The site considered here, on the mRNA interferase HigB from Planctomycetia, posed a problem of mixed chemistry. Its arginine and lysine side chains lay among aliphatic and aromatic ones, spread over helices, strands and loops, so a binder had to accommodate positive charge and nonpolar surface side by side. The binder was an antibody Fv. All structures and binding effects described below were predicted rather than measured, and they may be mistaken.

Target sequence: MNIISRPAILEAQRRHPRCRKWLEEWWRNARSAQWTSLEDVRRTYPSADQVNKFLIFDAPEAKRLIVGIRYSRETPYRGGTLFVKEFLTHSDYVRGNWKKG

Starting design: VH: DVQLQESGPSLVKPSQTLSLTCSVTGDTMEFNLWSWIRKFPGNRLEYMGYVFFDGDKYYNPSLKSRISITRDTSKNQYYLDLNSVTTEDTATYYCANNNLPYWGQGTLVTVSA VL: DIVLTQSPATLSVTPGNSVSLSCRASQSILDVLHWYQQKSHESPRLLIKFASELLSGIPSRFSGSGSGTDFTLSINSVETEDFGMYFCQQNYAYALTFGGGTKLEIK

Computed backbone of the complex, before any changes:
Amino acid sequence: MNIISRPAILEAQRRHPRCRKWLEEWWRNARSAQWTSLEDVRRTYPSADQVNKFLIFDAPEAKRLIVGIRYSRETPYRGGTLFVKEFLTHSDYVRGNWKKG
Amino acid sequence: DVQLQESGPSLVKPSQTLSLTCSVTGDTMEFNLWSWIRKFPGNRLEYMGYVFFDGDKYYNPSLKSRISITRDTSKNQYYLDLNSVTTEDTATYYCANNNLPYWGQGTLVTVSA
Amino acid sequence: DIVLTQSPATLSVTPGNSVSLSCRASQSILDVLHWYQQKSHESPRLLIKFASELLSGIPSRFSGSGSGTDFTLSINSVETEDFGMYFCQQNYAYALTFGGGTKLEIK
Repeated sequence: MNIISRPAILEAQRRHPRCRKWLEEWWRNARSAQWTSLEDVRRTYPSADQVNKFLIFDAPEAKRLIVGIRYSRETPYRGGTLFVKEFLTHSDYVRGNWKKG
Repeated sequence: DVQLQESGPSLVKPSQTLSLTCSVTGDTMEFNLWSWIRKFPGNRLEYMGYVFFDGDKYYNPSLKSRISITRDTSKNQYYLDLNSVTTEDTATYYCANNNLPYWGQGTLVTVSA
Repeated sequence: DIVLTQSPATLSVTPGNSVSLSCRASQSILDVLHWYQQKSHESPRLLIKFASELLSGIPSRFSGSGSGTDFTLSINSVETEDFGMYFCQQNYAYALTFGGGTKLEIK
């Protein structure tokens, strides 16, 4: 997958150092993946969910990684693209403000 | 295909604000970083900043208090404002999709008294 | 800021020969390094992303390699249309930065 952007992952790690290892693993898995559907995502991340055009990944420490998704068959660009939106605490995720963007 | 086109003045006086518009066409606009990049005389490129589809912004610290990047999604446009320009701001200005292959044609802006 | 140092500044080559262009980062940037081509009077064109991923529509004579701090763009059997400027760009950390460029010119 194409991922926009690596600085967003670094910022998430800076704010949440306990999630650093998971975020690096997520980056590696997503970069090497060729996800064409939520079913493909769930082969690696069984608890992943999709709300509209956003994937939600369960991270350690009750965090959530919110990622916009354009699967490769839905874009004129070669390969699918992931858009790192937010890395949220449980409380911020439950508030639902991330859905507005 | 995504197409980007810069528009605005080609000449700006020192101490004024440089204001540019990028008009975007194509069906990929929702999930993108909308960037401004400039190329100085001598082929040096500088990443100026972006606005993300959710309203998040990044500005190069070298431009910090002088730069503003805004968007109007209803017009499919985004904008650069660069305050208090000097002759050192003379460059070709590009709008671009960050991490995608599309750049505008570029517009030369000369800052001269 | 992460400094990207490109070498050589100018590379003269006879068409048909192969070349390699170097980009060195001041710190590890994993593989988050992109290569652009800019011909005279044209906008930059993305050739390679993530050090080695060739974009669709780019000739297979272009390839990229490297990770960490040392990166290489290779052109096997240079064609006359390949002459111009080549820039590397890191998207690993803010501030996002470009290399100083390598000019590829006819010998």

Residues are numbered sequentially along each chain; H: and L: mark the binder's heavy and light chains, and residues without a prefix belong to the target. In the starting model, H:Phe31 lay against Lys53, Gly68, Arg70 and Phe83, H:Leu33 met Ile4, and H:Asp54 paired with Lys85. The light chain faced the helices, where L:Asp31 and L:Glu53 formed salt bridges with Arg31, L:Phe50 rested on Trp27 and Arg31, and L:Val32, L:Tyr92 and L:Tyr94 together covered Arg6, Pro7 and Leu10. Each trial changed the best design so far, termed the reference, and was compared with it.

With H:D27Y/H:N32Y/L:V32E, the binder was predicted to bind far less avidly. In CDR-H1, H:Asp27 had made no stable contact and H:Asn32 had only grazed Phe83, while L:Val32 in CDR-L1 had rested against Arg6. The variant could not be placed reliably on the target. Crowding by a tyrosine or burial of the glutamate might have been responsible, but the changes could not be separated.

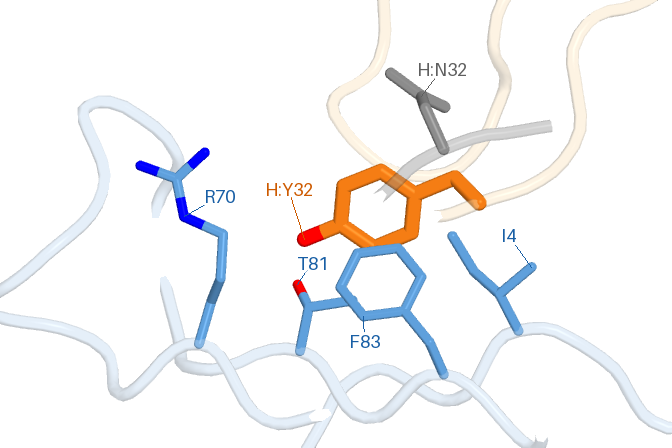
H:N32Y near Ile4, Arg70, Thr81 and Phe83, with the variant laid onto the earlier pose; in the close-ups the old side chain is gray, the new one orange and the target's residues blue. Only one of the repeated predictions is pictured each time, with dashes for its possible hydrogen bonds; the text follows the consensus of the predictions, so the two can differ.

When L:D31Q was made, binding was likely to be much poorer. The CDR-L1 aspartate had formed a salt bridge with Arg31, and with neutral glutamine in its place no dependable pose emerged. Glutamine can hydrogen-bond to arginine but cannot offset its charge, which suggested that the acid helped to settle the starting design on this helix.

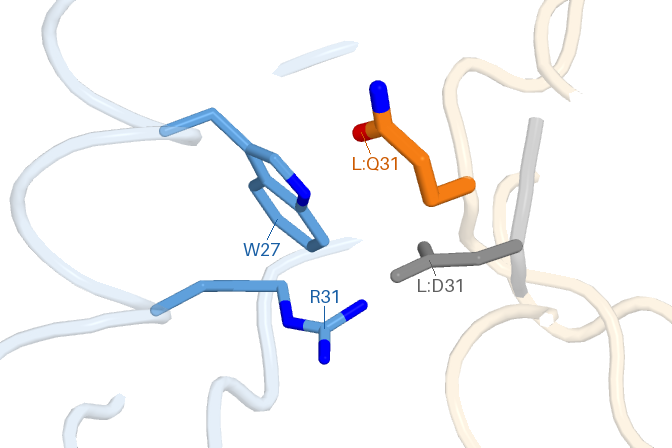
L:D31Q with Trp27 and Arg31 of the target.

The status of H:D56S was one of improved predicted affinity, and the variant became the reference. Neither aspartate nor serine at this CDR-H2 position held a steady contact with the target. Elsewhere, H:Asp27 gained a salt bridge with Arg70, and the framework residue L:Lys49 came to lie against Tyr77. Any benefit was therefore probably indirect.

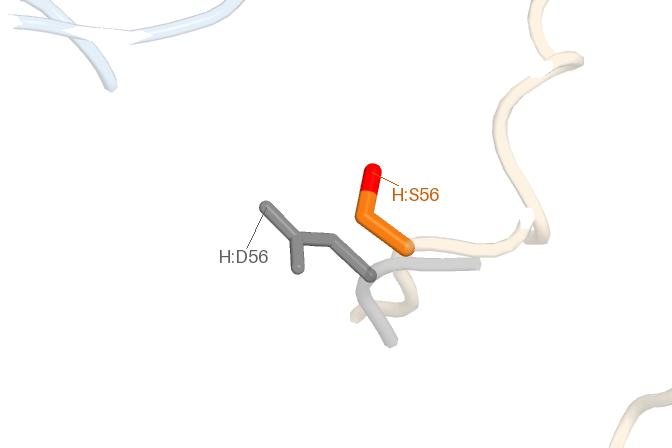
H:D56S, with no target residue near enough to be drawn.

Once edited by L:Y92N, the binder was expected to bind much less strongly. The CDR-L3 tyrosine had covered Arg6 and Leu10, whereas asparagine offered only a hydrogen bond to Arg6; L:Lys49 also exchanged its contact with Tyr77 for a hydrogen bond to Asn2. A ring can shelter both an arginine's long side chain and a leucine, and a small amide was apparently a poor substitute.

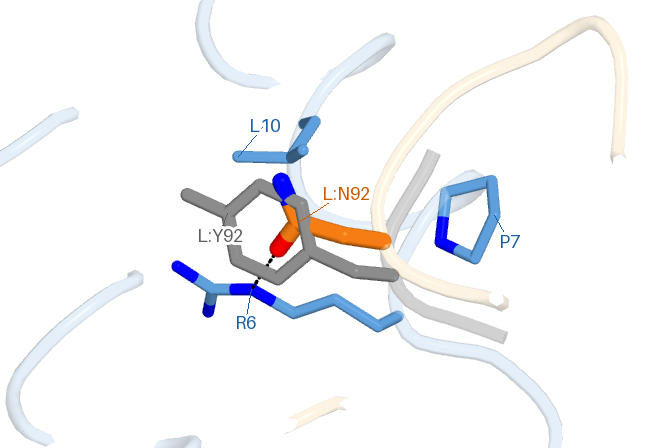
L:Y92N with Arg6, Pro7 and Leu10.

With H:L100H, the model indicated that the binder might well bind just as before. The CDR-H3 leucine had no persistent contact, and histidine merely brushed Tyr77, apparently too lightly to matter. The change was not kept.

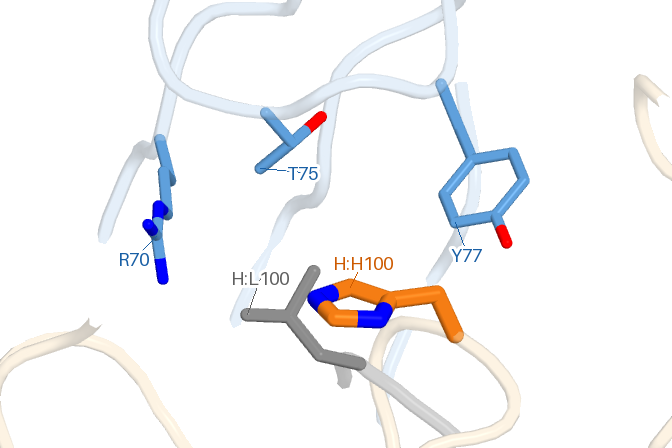
H:L100H with Arg70, Thr75 and Tyr77.

When L:L30P was introduced, predicted binding was far poorer. The CDR-L1 leucine had only skimmed Arg6, and proline lost even that contact. The pose shifted, parting H:Phe31 from Phe83 and L:Lys49 from Tyr77, although H:Glu30 gained a backbone hydrogen bond to Arg70. Proline restricts the backbone and lacks an amide hydrogen, so it may have reshaped the loop that carried L:Asp31 and L:Val32.

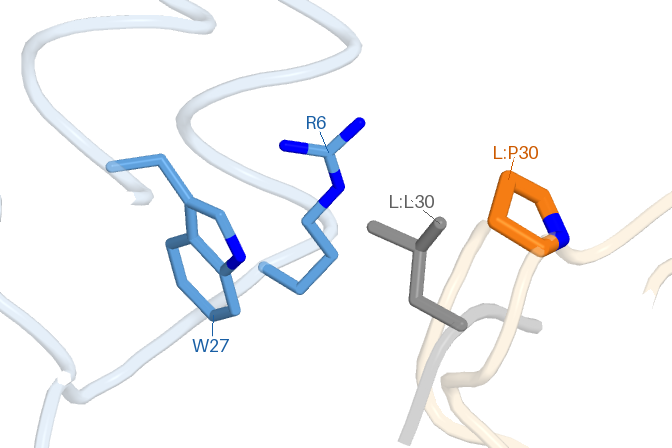
L:L30P with Arg6 and Trp27.

For H:N32G, computed affinity improved over the reference, and the change was carried forward. The asparagine had lightly touched Arg70 and Phe83, and glycine kept only the marginal contact with Phe83. The gains came around it: H:Glu30 formed a backbone hydrogen bond to Lys53, H:Phe31 reached Ile69, and H:Phe52 reached Val84. Removing the side chain plausibly gave CDR-H1 the room or flexibility to settle against the strands.

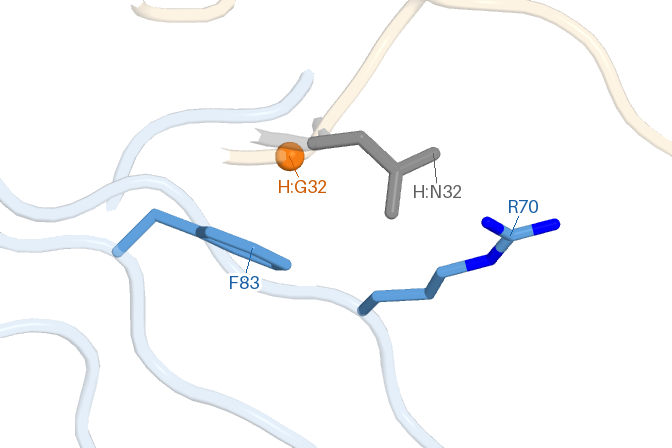
H:N32G with Arg70 and Phe83.

Edited by H:G32S/L:L55E/L:N91D, the binder was predicted to bind far less strongly. Serine grazed Ile4 and Tyr77 instead of Phe83, position L:55 in CDR-L2 had no steady contact with either side chain, and the light contacts of L:91 in CDR-L3 narrowed from Ser5, Arg6 and Pro7 to Pro7 alone. H:Glu30 traded its backbone hydrogen bond to Lys53 for a salt bridge, while H:Phe52 left Val84 and H:Phe53 left Lys53. This partial reversal of the previous gains was consistent with a preference for glycine at H:32, though no change was isolated.

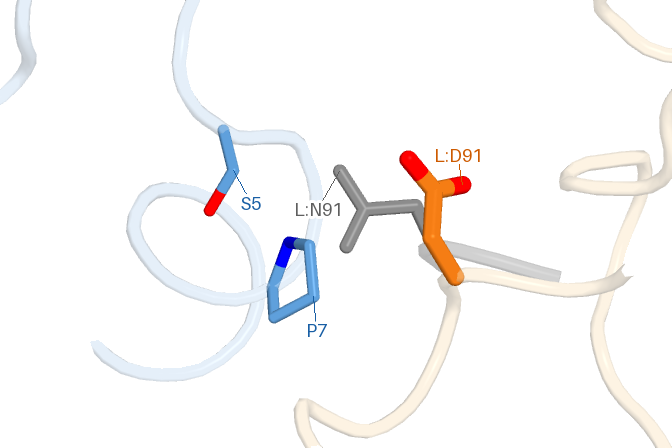
L:N91D with Ser5 and Pro7.

With L:Y94W, the modelled binder bound much less avidly. Tryptophan retained the CDR-L3 tyrosine's contact with Pro7 and added Ala8. Across the interface, however, H:Glu30 lost its hydrogen bond to Lys53, H:Phe31 lost Ile69, and H:Phe53 moved from Lys53 to Lys85. The larger ring may have gained its local surface at the cost of the heavy chain's fit.

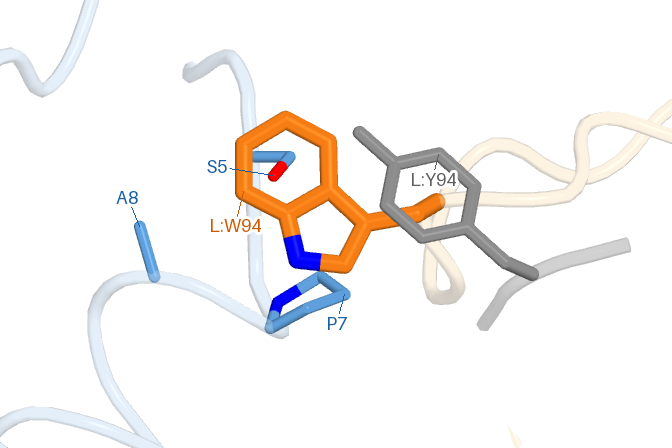
L:Y94W with Ser5, Pro7 and Ala8, the old binder laid onto the new pose.

When H:E30D/L:V32M/L:Y94R was made, binding was likely to be poorer. The shorter acid in CDR-H1 lost the hydrogen bond to Lys53 and scarcely reached that residue. Methionine extended from Arg6 to Trp27, and arginine still lay against Pro7. H:Tyr102 and L:Leu55 gained contacts with Thr75 and Pro76, respectively, but L:Phe50 lost Trp27 and L:Tyr92 lost Arg6. Methionine may have competed with these rings, although the decline could not be assigned to one change.

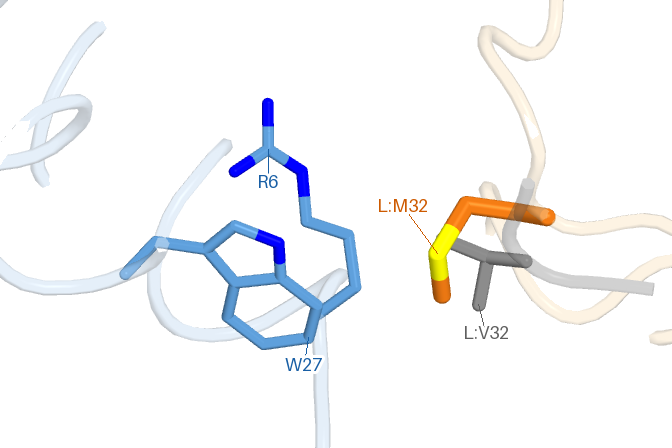
L:V32M with Arg6 and Trp27.

The status of L:K49H/L:L54S/L:N91D was one of improved predicted affinity, and all three changes entered the reference. L:Lys49 had hydrogen-bonded to Asn2 and leaned on Tyr77; histidine lay against both, and probably brought less positive charge to a basic target. In CDR-L2, L:Ser54 made a backbone hydrogen bond to Arg78, where leucine had made no lasting contact. L:Asp91 kept the asparagine's faint contacts with Ser5, Arg6 and Pro7. Because L:N91D had also appeared in a much poorer variant, its own effect remained unknown.

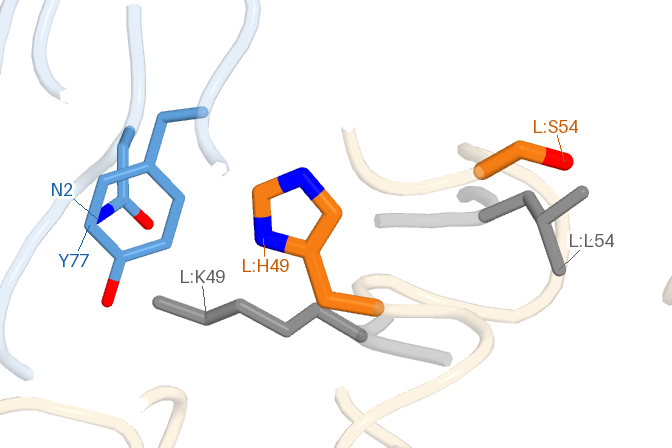
L:K49H and L:L54S with Asn2 and Tyr77.

Edited by L:S54K, the binder was expected to bind about as strongly, and serine was kept. Lysine made no steady contact, so the hydrogen bond to Arg78 vanished at no evident cost. That bond was thus unlikely to explain the preceding gain by itself.

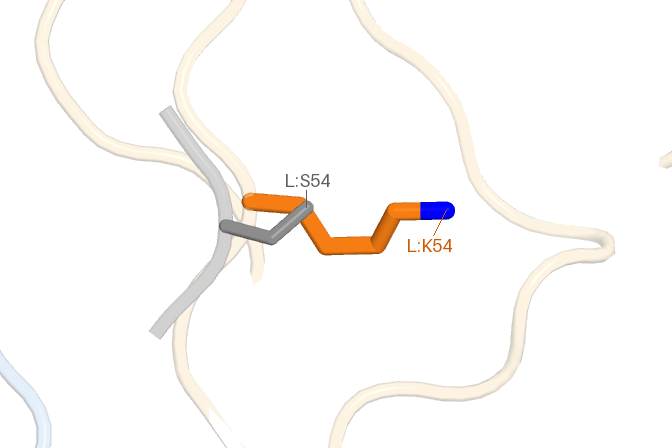
L:S54K, with no target residue within drawing range.

With H:D27L/H:F31Y/H:Y102S, the binder was computed to bind far less avidly. Leucine removed an unfavorable approach to Glu74 but also the salt bridge with Arg70. H:Tyr31 kept Arg70 and Phe83 while losing Lys53, Gly68 and Ile69, perhaps because its hydroxyl did not fit. In CDR-H3, serine gave up the tyrosine's hydrogen bond to the Thr75 backbone and its contact with Pro76. H:Glu30 also left Lys53, and Tyr77 lost H:Pro101 while gaining H:Asn98 and L:Leu46. Any of the changes could have contributed.

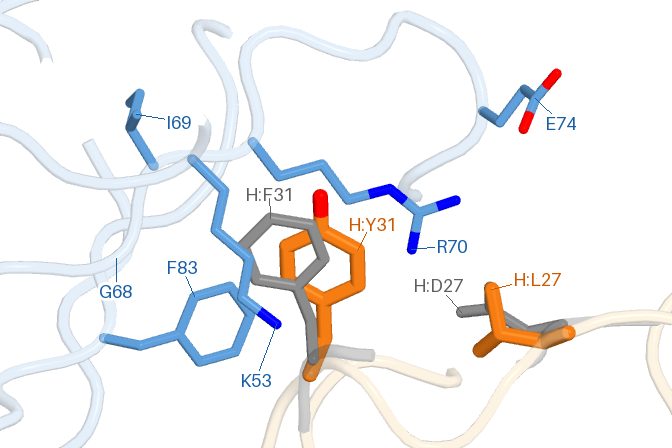
H:F31Y and H:D27L with Lys53, Gly68, Ile69, Arg70, Glu74 and Phe83.

When L:L96W was made, predicted binding was comparable, and the reference stood. The CDR-L3 leucine had hardly reached Pro7, whereas tryptophan pressed against both Ser5 and Pro7. There seemed to be room for a large ring, but the contacts did not explain why filling it brought no gain.

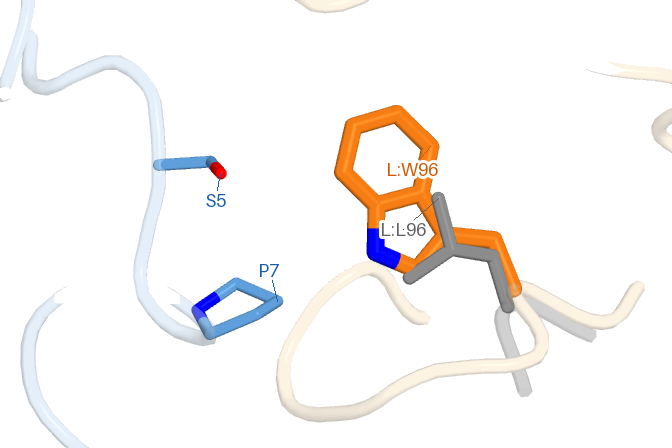
L:L96W with Ser5 and Pro7.

For L:L96F, computed affinity was retained, and the change was set aside. Phenylalanine firmed up the leucine's faint contact with Pro7, and H:Asn98 gained a backbone hydrogen bond to Tyr77. The position thus appeared indifferent among the three hydrophobic side chains examined.

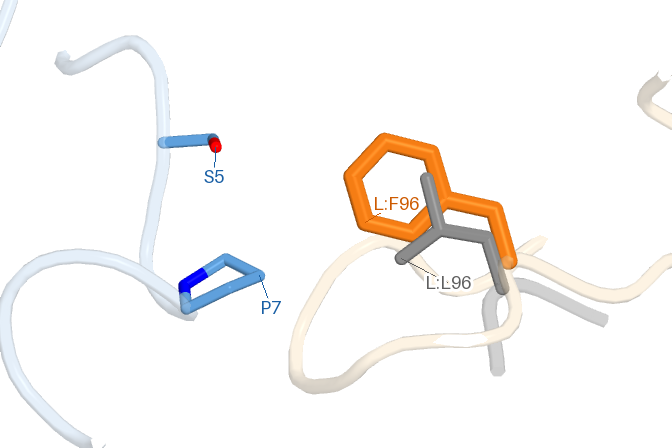
L:L96F with Ser5 and Pro7.

Once edited by L:F50E, the binder was predicted to bind just as strongly, leaving the reference unchanged. The CDR-L2 ring had rested on Trp27 and Arg31; glutamate instead formed a salt bridge with Arg31, while L:Glu53 lost its own. L:Leu30 and L:Val32 took up contact with Trp27, and L:Leu46 met Tyr77. The arginine had in effect changed partners, and neighbors seemed to compensate for the missing ring.

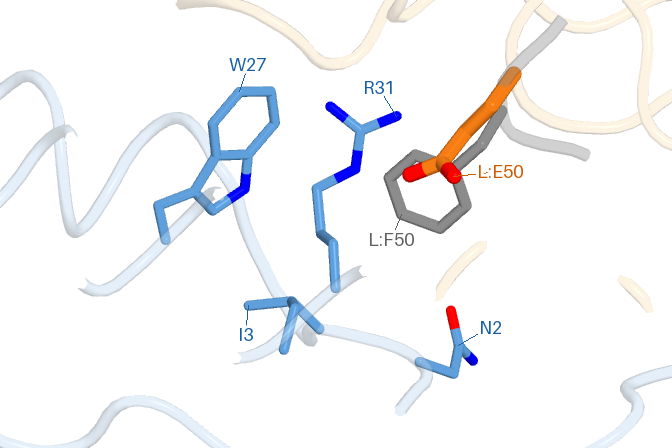
L:F50E with Asn2, Ile3, Trp27 and Arg31.

With H:F53W, the model suggested that the binder would bind less avidly. The CDR-H2 phenylalanine had nestled among Lys53, Phe54, Phe83, Lys85 and Gly101. Tryptophan kept these contacts except that with Lys85, and H:Phe31 lost Ile69. The indole was probably too bulky for a surface shared with the neighboring ring.

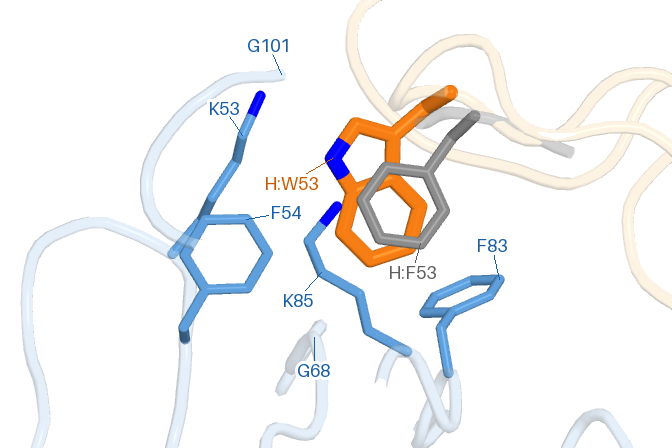
H:F53W with Lys53, Phe54, Gly68, Phe83, Lys85 and Gly101.

When H:L33M was made, binding was likely to be comparable, and leucine was retained. Both side chains lay against Ile4, suggesting that either aliphatic shape could serve this nonpolar contact.

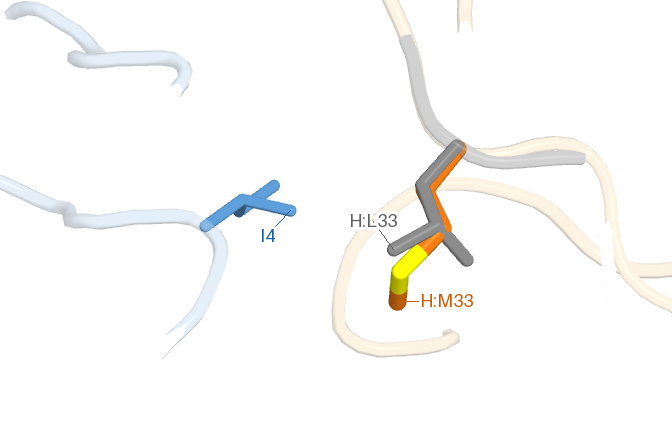
H:L33M with Ile4.

The best design overall therefore carried H:N32G/H:D56S/L:K49H/L:L54S/L:N91D. It was predicted to bind far better than the starting design, and its interface was modelled with confidence.

Final design: VH: DVQLQESGPSLVKPSQTLSLTCSVTGDTMEFGLWSWIRKFPGNRLEYMGYVFFDGSKYYNPSLKSRISITRDTSKNQYYLDLNSVTTEDTATYYCANNNLPYWGQGTLVTVSA VL: DIVLTQSPATLSVTPGNSVSLSCRASQSILDVLHWYQQKSHESPRLLIHFASESLSGIPSRFSGSGSGTDFTLSINSVETEDFGMYFCQQDYAYALTFGGGTKLEIK

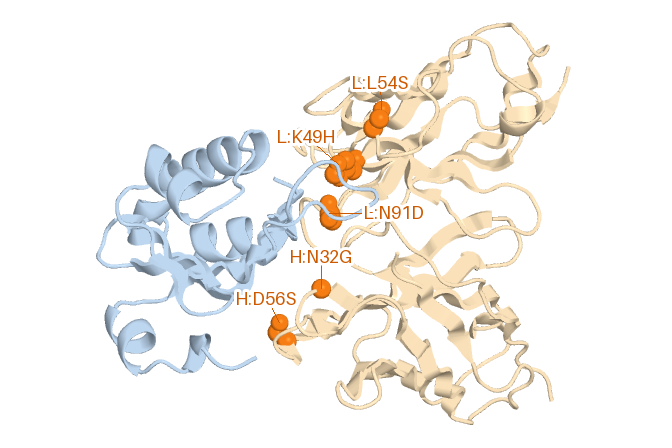
The final complex, with the target pale blue, the binder pale orange and the side chains that differ from the start shown as orange spheres.

On the target's strands, the predictions favored phenylalanines at H:31, H:52 and H:53 around Phe83, glycine at H:32, and leucine or methionine at H:33 against Ile4. Acids at H:27 and H:54 met Arg70 and Lys85, whereas H:56, with no steady contact, did better as serine. The loop from Thr75 to Tyr77 was held by H:Asn99, H:Pro101, H:Tyr102, L:His49, L:Leu55 and L:Ser56, although their individual contributions were untested. On the helices, the predictions favored tyrosines at L:92 and L:94 over Arg6, Pro7 and Leu10, and an acidic partner for Arg31, supplied from L:53 or L:50. L:Asp31 also appeared worth keeping, even though its salt bridge was not among the final model's main contacts. The predictions argued against proline at L:30, a small polar residue at L:92, and tryptophan at H:53 or L:94. In general they favored rings that fitted without disturbing their neighbors, and a new contact alone was no assurance of stronger modelled binding.